# Fitting an antibody to the pocket of FKBP1A

The surface this antibody covers is a pocket lined with aromatic side chains, together with its rim. One stretch of the rim mixes acidic and basic residues, while another is a loop of histidine, proline, glycine and isoleucine. The target is the peptidyl-prolyl cis-trans isomerase FKBP1A.

Target sequence: MGVQVETITEGDGRTFPKKGQTVVVHYVGSLENGKKFDSSRDRNKPFKFIIGRCEVIRGWEEGVAQMSVGQRARLTCSPDFAYGATGHPGIIPPNATLTFDVELLRLE

Starting antibody Fv: VH: QVQLVQSGAEVKKPGASVKVSCKAFGYDSPNSVIHWVRQAPGQGLEWVGWINPDSGDTNYAQKFQGRVTMTRDTSISTAYMELSRLRSDDTAVYYCARDHVMNKDKTIWGQGTMVTVSS VL: DIQMTQSPSSVSASVGDRVTIACRASESFNNDLNWYQQRPGKAPQLLIYATSHLKSGVPSRFSGSGSGTDFTLTINSLQPEDFATYYCQQYDRNGLTFGGGTKLEIK

This is the structural model for those sequences.
Amino acid sequence: MGVQVETITEGDGRTFPKKGQTVVVHYVGSLENGKKFDSSRDRNKPFKFIIGRCEVIRGWEEGVAQMSVGQRARLTCSPDFAYGATGHPGIIPPNATLTFDVELLRLE
Amino acid sequence: QVQLVQSGAEVKKPGASVKVSCKAFGYDSPNSVIHWVRQAPGQGLEWVGWINPDSGDTNYAQKFQGRVTMTRDTSISTAYMELSRLRSDDTAVYYCARDHVMNKDKTIWGQGTMVTVSS
Amino acid sequence: DIQMTQSPSSVSASVGDRVTIACRASESFNNDLNWYQQRPGKAPQLLIYATSHLKSGVPSRFSGSGSGTDFTLTINSLQPEDFATYYCQQYDRNGLTFGGGTKLEIK
Repeated sequence: MGVQVETITEGDGRTFPKKGQTVVVHYVGSLENGKKFDSSRDRNKPFKFIIGRCEVIRGWEEGVAQMSVGQRARLTCSPDFAYGATGHPGIIPPNATLTFDVELLRLE
Repeated sequence: QVQLVQSGAEVKKPGASVKVSCKAFGYDSPNSVIHWVRQAPGQGLEWVGWINPDSGDTNYAQKFQGRVTMTRDTSISTAYMELSRLRSDDTAVYYCARDHVMNKDKTIWGQGTMVTVSS
Repeated sequence: DIQMTQSPSSVSASVGDRVTIACRASESFNNDLNWYQQRPGKAPQLLIYATSHLKSGVPSRFSGSGSGTDFTLTINSLQPEDFATYYCQQYDRNGLTFGGGTKLEIK
């Protein structure tokens, strides 16, 4: 339950996101069956958000906060830490566990 | 900046069809659901349906089943809503709205398209 | 499907007043509740997402709260530009569900 962070590539181990910073990532998001539902890599454009504002799901708020710059990790988010019982109609089904391949490129 | 720009106002007779377009400009995604929401004069917001522009999948509110068709042309980043067998109570402003699956702060709406159905 | 009930349907208030608008869901959900502001003749604009988080650029006099089935939008120190209609919105299994709206008028 929650978010599990599994390192694929180590980051610098010292530069971590702080509340209010703009976080710049690449990601690939997949449903439990492996079907991709979104990818910044397919768009060739990094995704940005401000951490600590709940702009993104709880699994990212907590999981990406554990990553250092340069790290690439697999985040596995339980439904409670994603879109819950309602899901996100048209993209995320109800009660979905989500997997993200996330690379923390930089902080701004 | 992402913007949704809709086609211009339409005046139609009962029994006709109307097709409204919603073009996305700027950038960070085609990987969003496009909702269509209408608002009759003086009334609240009424969800019509959604289309996923990547898959082409759709889902329509039961009230509109059989009369609405949503399509897209990914090559020009445009979603469409077509409503057939128009009635006077279909007179409304029709909005497209994009939910960004990854960032709740990036939800945006088009400017609306007035569709008037009158004899 | 989740039904959304807004109250009041309209409210009259003066500049500088504090106004609270309620939204009730027919069943509990994950608190992914949005508030929209719609000025006459304009498209709705996202005001608050995830129950309590202001959309970027929204003034701090707006706040949202609630959980489970009961949610509120509060406007502190009403300004002339705040006279508009307000809608709550959430996702159900099939799509979007909106409250009926609350029209905020100048007294």

All structures and outcomes here come from computed models of the interface, not from measurements. Antibody residues carry H: or L: for the heavy or light chain, and target residues have no prefix. Numbering is sequential along each chain. Each variant is built on the incumbent, the best design so far, and replaces it only if predicted to be better.

## Variant 1

Is H:N31→E tolerated without loss of affinity?

Prediction: No, affinity is lost. In CDR-H1, H:N31 rests against D38. Glutamate touches I91 and hydrogen-bonds to D38 through its backbone, but it also brings two carboxylates close together. Repulsion probably outweighs the gains, and the neighbouring H:D28 and H:P30 lose hold of R43.

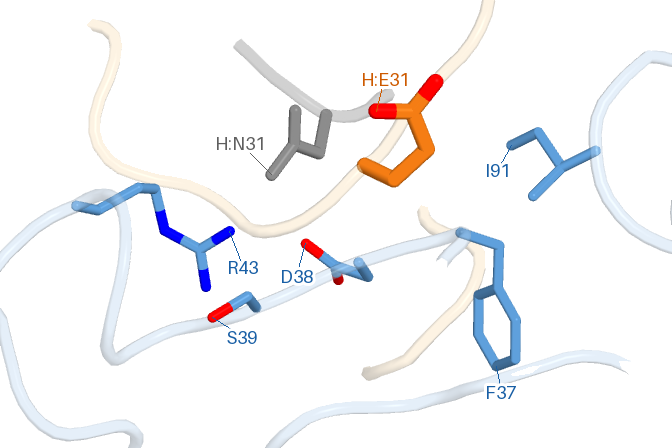
H:N31→E near F37, D38, R43 and I91, with the old side chain gray, the new one orange and target residues blue. Each close-up shows one of several predicted models, with close polar atoms joined by dashes; the discussion ignores those that don't recur across predictions.

## Variant 2

What happens to affinity when H:D105→R/L:H53→D/L:Y91→F is introduced?

Prediction: Affinity falls. Arginine in CDR-H3 removes a like charge beside E55 and keeps that contact. However, L:D53 in CDR-L2 only grazes C54, where histidine sat snugly, and L:F91 in CDR-L3 leaves P89. These light-chain losses may outweigh any electrostatic relief.

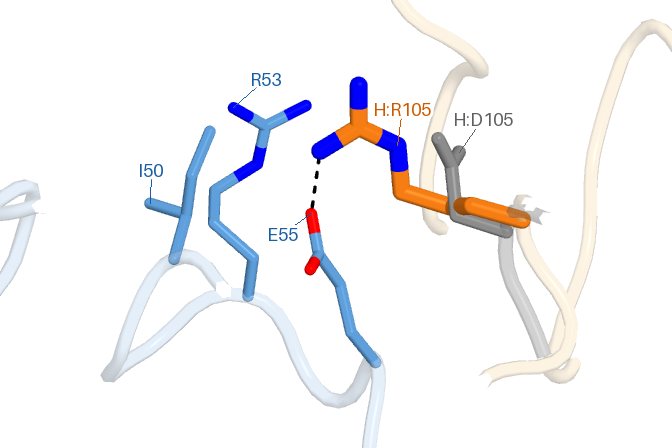
H:D105→R with I50, R53 and E55.

## Variant 3

H:V33→T: keep or toss, as far as binding goes?

Prediction: Keep; binding improves. Valine in CDR-H1 lies against G90 and I91. Threonine is similar in size but carries a hydroxyl, and it settles against P89 and hydrogen-bonds to its backbone. H:D99 also gains a backbone hydrogen bond to H88, suggesting a better fit along this whole target loop. This variant becomes the incumbent.

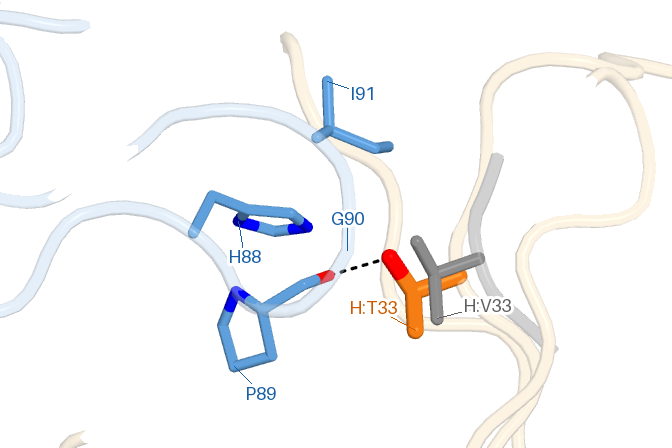
H:V33→T beside H88, P89, G90 and I91.

## Variant 4

Is H:S29→T/H:V101→Q/L:F29→W better, worse or the same as the incumbent for binding?

Prediction: Worse. H:V101 in CDR-H3 nestles among H88, I91 and I92. Glutamine reaches F37 and adds a hydrogen bond to Y83, but loses I92 and may pay for burying a polar amide. Tryptophan in CDR-L1 loosens contact with A85 and T86, another possible cost. H:T29, like the serine, only brushes R43.

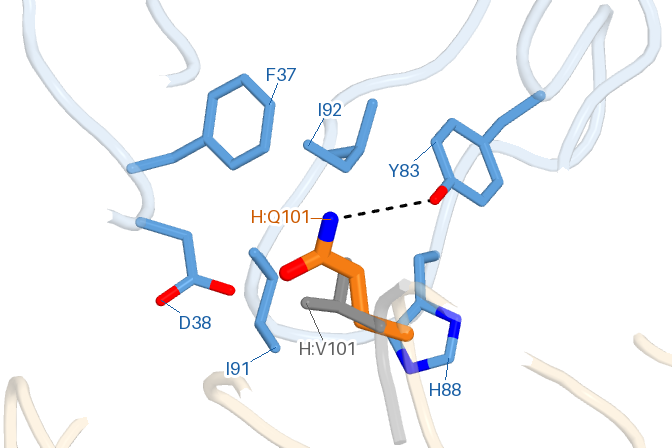
H:V101→Q among F37, Y83, H88, I91 and I92.

## Variant 5

Is H:D99→M/H:V101→W tolerated without loss of affinity?

Prediction: Yes, with affinity about unchanged. Tryptophan keeps the backbone hydrogen bond to Y83 and adds a hydrogen bond to D38. Methionine, also in CDR-H3, gives up the aspartate's hold on H88, and H:T33 loses its bond to P89. Gains and losses seem to cancel, and the incumbent stays.

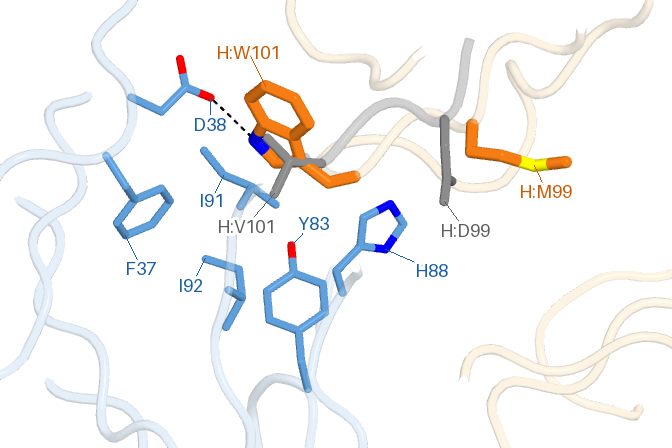
H:D99→M/H:V101→W with D38, Y83, H88 and I91.

## Variant 6

What happens to affinity when H:T33→H/H:M102→L/L:N30→S is introduced?

Prediction: Affinity falls sharply. In the incumbent, H:T33 hydrogen-bonds to P89, L:N30 in CDR-L1 does so to T86, and H:M102 in CDR-H3 sits in the pocket among Y27, F47, W60 and F100. Branched leucine might fit there less well than flexible methionine, but the variant cannot be placed reliably on the target, so its contacts cannot identify a cause.

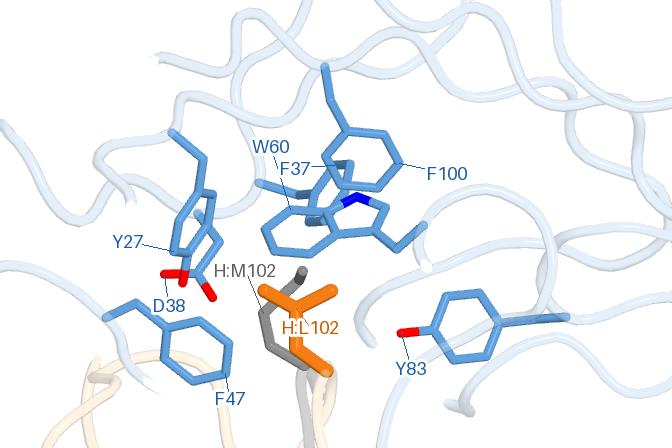
H:M102→L with Y27, F47, W60 and F100.

## Variant 7

H:S29→Y/H:N31→D/H:H100→G: keep or toss?

Prediction: Toss; binding worsens. H:D31 puts a negative charge near D38, as glutamate did in variant 1, which makes repulsion a plausible cause. Glycine in CDR-H3 gives up a faint contact with F47 and may loosen the loop. H:Y29, despite its size, still only skims R43.

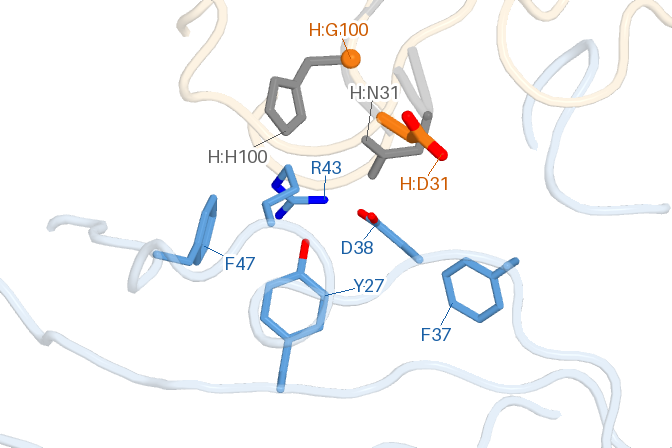
H:N31→D/H:H100→G near F37, D38, R43 and F47.

## Variant 8

Does H:D105→F/L:F29→L/L:Y91→R bind better than the incumbent, worse or the same?

Prediction: Better. Phenylalanine lies against E55 without the aspartate's like charge, and H:K104 also closes on E55. L:R91 keeps the tyrosine's contact with P89 and trades T86 for H88, while L:L29 withdraws from A85 and T86. Charge relief may contribute, although it did not rescue variant 2. All three mutations enter the incumbent together.

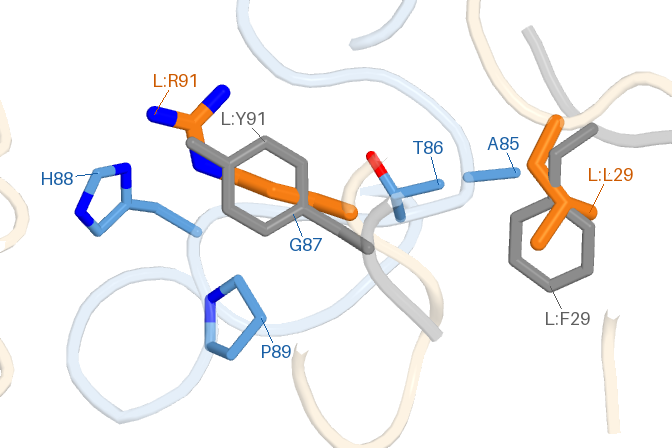
L:F29→L/L:Y91→R beside A85, T86, H88 and P89.

## Variant 9

Is L:Y49→F/L:A50→G/L:D92→R tolerated without loss of affinity?

Prediction: No, affinity is lost. The framework residue L:Y49 leans on E55 and hydrogen-bonds to the R53 backbone. Phenylalanine keeps the ring contact but lacks the hydroxyl for that bond. This is the likeliest cost, since L:A50 in CDR-L2 and L:D92 in CDR-L3 hardly engage the target before or after mutation.

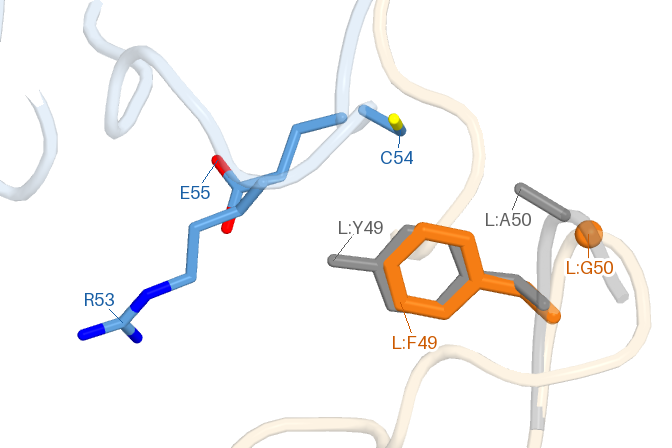
L:Y49→F/L:A50→G with R53, C54 and E55.

## Variant 10

What happens to affinity when H:N103→K is introduced?

Prediction: Affinity holds roughly steady. Asparagine in CDR-H3 touches F47, and the longer lysine also reaches F49 and hydrogen-bonds to the K48 backbone. Meanwhile H:N31 slips off D38. That loss, or the cost of ordering a flexible side chain, may offset the gains. The mutation is not kept.

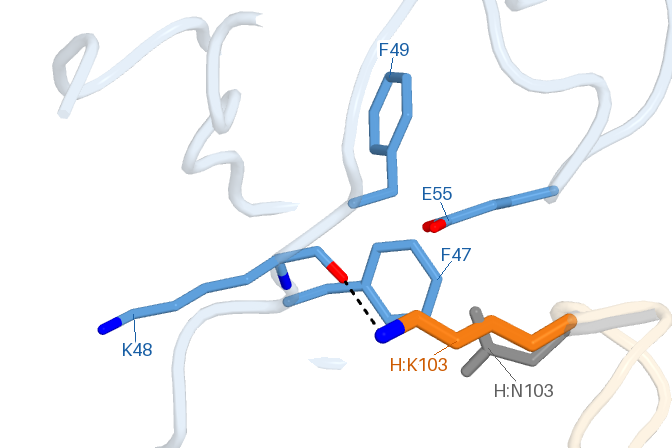
H:N103→K near F47, K48, F49 and E55.

## Variant 11

H:K104→Y/L:H53→I: keep or toss?

Prediction: Toss; binding worsens greatly. H:K104 in CDR-H3 lies against E55 and V56 and pairs its backbone with that of E55. Tyrosine gives all this up and meets Y83 instead, suggesting that a side chain can decide whether a backbone hydrogen bond forms. L:I53 keeps C54 but loses R53, and L:Y49 leaves E55, so the light chain may share the blame.

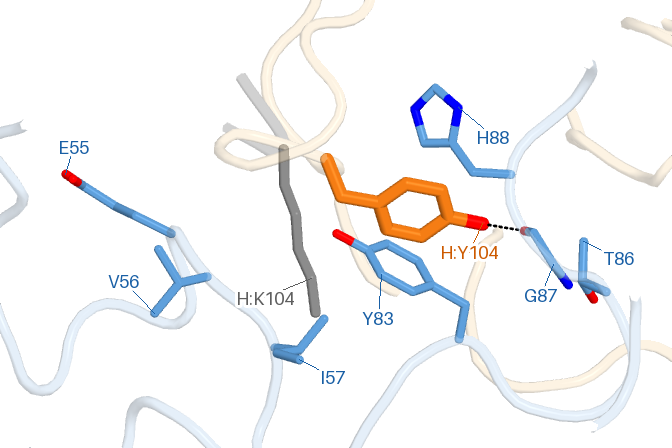
H:K104→Y with E55, V56, I57 and Y83.

## Variant 12

Is H:S29→D/H:P30→T better, worse or the same as the incumbent for binding?

Prediction: Better. In the incumbent, these CDR-H1 residues are largely idle. Now H:D29 hydrogen-bonds to R43 through its backbone, H:T30 meets F47, and H:V101 settles against Y83. Removing proline may free the loop, and an acid may suit the positive R43, but the effects cannot be separated. Both mutations are carried forward.

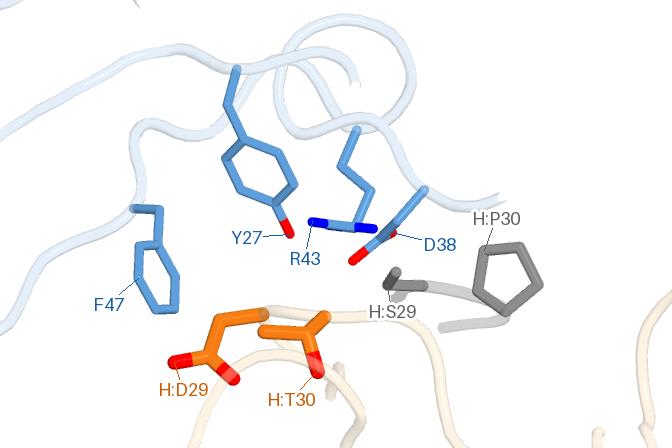
H:S29→D/H:P30→T near Y27, D38, R43 and F47, with the old binder laid onto the new pose.

## Variant 13

Is H:F105→S/L:L29→F tolerated without loss of affinity?

Prediction: Yes, with affinity about unchanged. Contact fades between H:S105 and E55 and between L:F29 and T86, while H:N103 gains a hydrogen bond to E55 and L:N30 gains one to the Y83 backbone. Apparently neither the ring nor the leucine from variant 8 is indispensable. The incumbent stays.

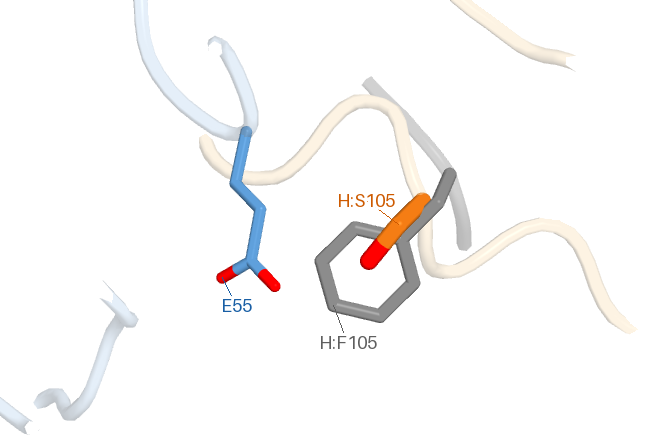
H:F105→S beside E55.

## Variant 14

What happens to affinity when H:T30→P/L:R91→F is introduced?

Prediction: Affinity falls. The restored proline touches R43 and F47, but H:D29 loses its backbone bond to R43 and H:V101 eases off Y83, undoing gains from variant 12. L:F91 meets P89 as arginine does. Proline's rigidity is a reasonable suspect, though losing the arginine may also matter.

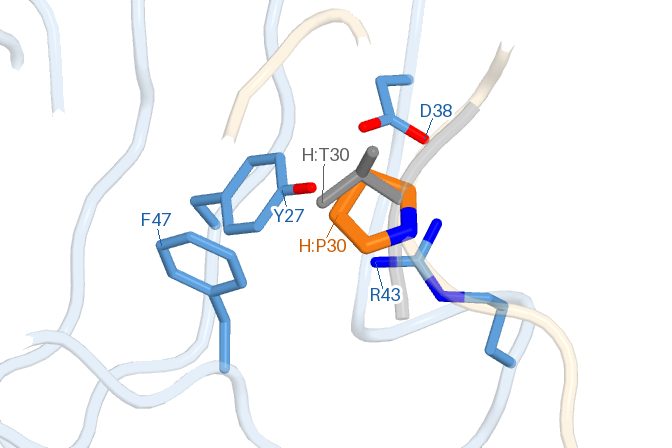
H:T30→P with Y27, D38, R43 and F47.

## Variant 15

H:V101→L: keep or toss?

Prediction: Either; binding is essentially unaffected. Leucine preserves valine's contacts with F37, D38, Y83, H88, I91 and I92, along with the backbone bond to Y83. As variant 5 also suggests, this site seems to accept a larger hydrophobic side chain without rewarding it. Valine stays.

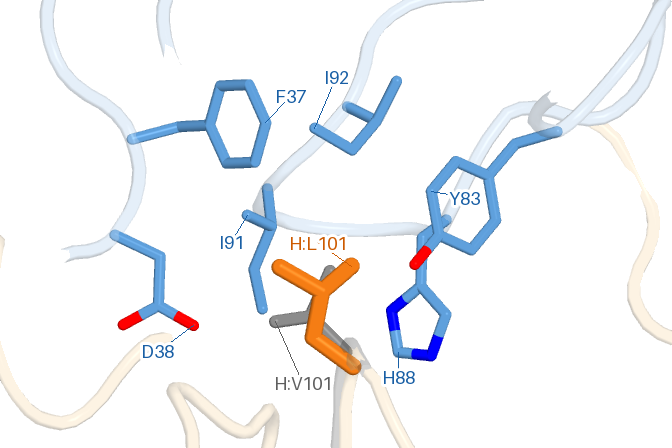
H:V101→L among F37, D38, Y83, H88, I91 and I92.

## Variant 16

Does H:K104→I/L:R91→E/L:D92→I bind better than the incumbent, worse or the same?

Prediction: Far worse. Isoleucine loses the lysine's backbone pairing with E55 and its contact with V56, and L:Y49 again leaves E55. The CDR-L3 replacements keep much the same contacts around P89. The resemblance to variant 11 implicates the loss of H:K104, although the charge reversal at L:R91 could contribute.

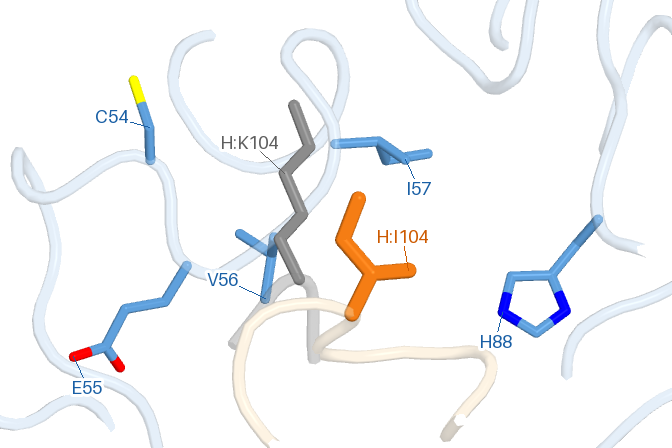
H:K104→I near E55, V56, I57 and H88.

## Variant 17

Is H:N52→S/L:Y49→L/L:R91→Q tolerated without loss of affinity?

Prediction: No, much affinity is lost. Serine in CDR-H2 keeps the hydrogen bond to the G90 backbone, and L:Q91 keeps P89 while adding a backbone bond to T86. Leucine, however, loses the tyrosine's hold on R53 and E55, a likely cost given variant 9. H:D29 also loses its bond to R43 and H:T30 leaves F47, so the damage may be widespread.

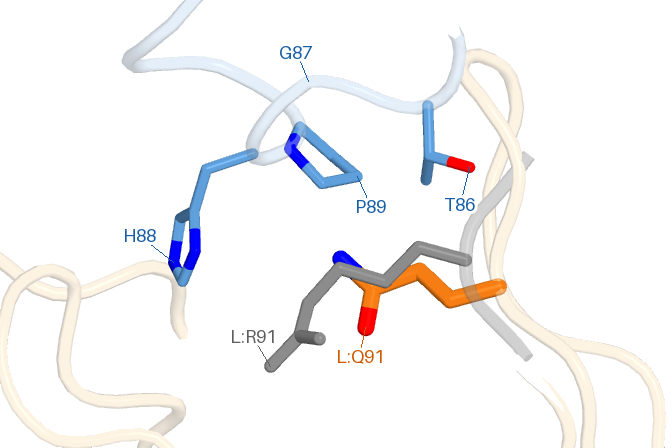
L:R91→Q beside T86, G87, H88 and P89.

## Variant 18

What happens to affinity when H:Y27→D/H:S32→F is introduced?

Prediction: Affinity holds roughly steady. H:Y27 in CDR-H1 rests on K45, which aspartate scarcely reaches despite its complementary charge. H:F32 only grazes I91, as serine does. Both positions appear peripheral, and neither mutation is kept.

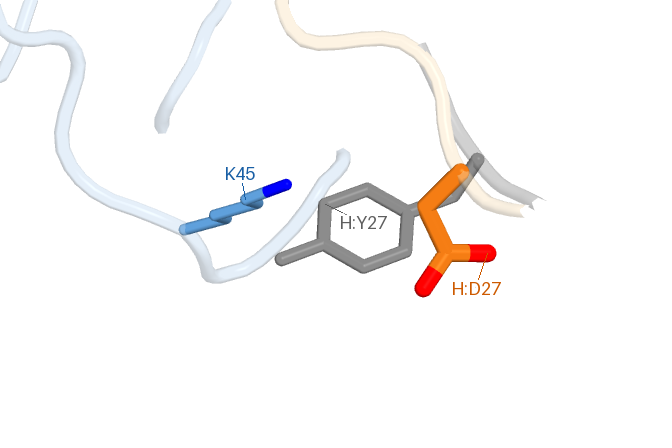
H:Y27→D beside K45.

## What the target wants

The best design is variant 12, predicted to bind far better than the start. It carries H:S29→D/H:P30→T/H:V33→T/H:D105→F/L:F29→L/L:Y91→R.

Final sequence: VH: QVQLVQSGAEVKKPGASVKVSCKAFGYDDTNSTIHWVRQAPGQGLEWVGWINPDSGDTNYAQKFQGRVTMTRDTSISTAYMELSRLRSDDTAVYYCARDHVMNKFKTIWGQGTMVTVSS VL: DIQMTQSPSSVSASVGDRVTIACRASESLNNDLNWYQQRPGKAPQLLIYATSHLKSGVPSRFSGSGSGTDFTLTINSLQPEDFATYYCQQRDRNGLTFGGGTKLEIK

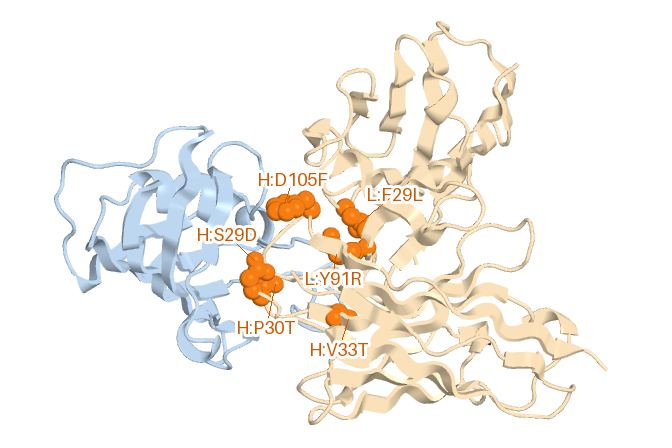
The final complex, with FKBP1A pale blue, the antibody pale orange and the changed side chains as orange spheres.

The predictions favor an interface centred on CDR-H3. H:M102 occupies the aromatic pocket, and H:V101 supplies a hydrophobic side chain beside it, where leucine serves about as well. H:K104 pairs its backbone with E55, while the hydroxyl of L:Y49 holds the nearby R53 backbone. Every variant replacing H:M102, H:K104 or L:Y49 fares worse, though each carries other mutations too.

Around the rim, the clearest predicted gain from a single mutation is H:T33, a small hydroxyl-bearing residue facing the P89 backbone. H:W50, H:N52, H:D99 and L:R91 hold the same target loop. The models also favor H:D29 with H:T30 near R43 and F47, and an uncharged replacement for H:D105 combined with L:R91.

The predictions argue against an acid in place of H:N31, next to D38, and more tentatively against proline in place of H:T30. Extra bulk at H:V101 or H:N103 brings no expected gain. Above all, they favor leaving the pocket contacts and the grip on R53 and E55 intact.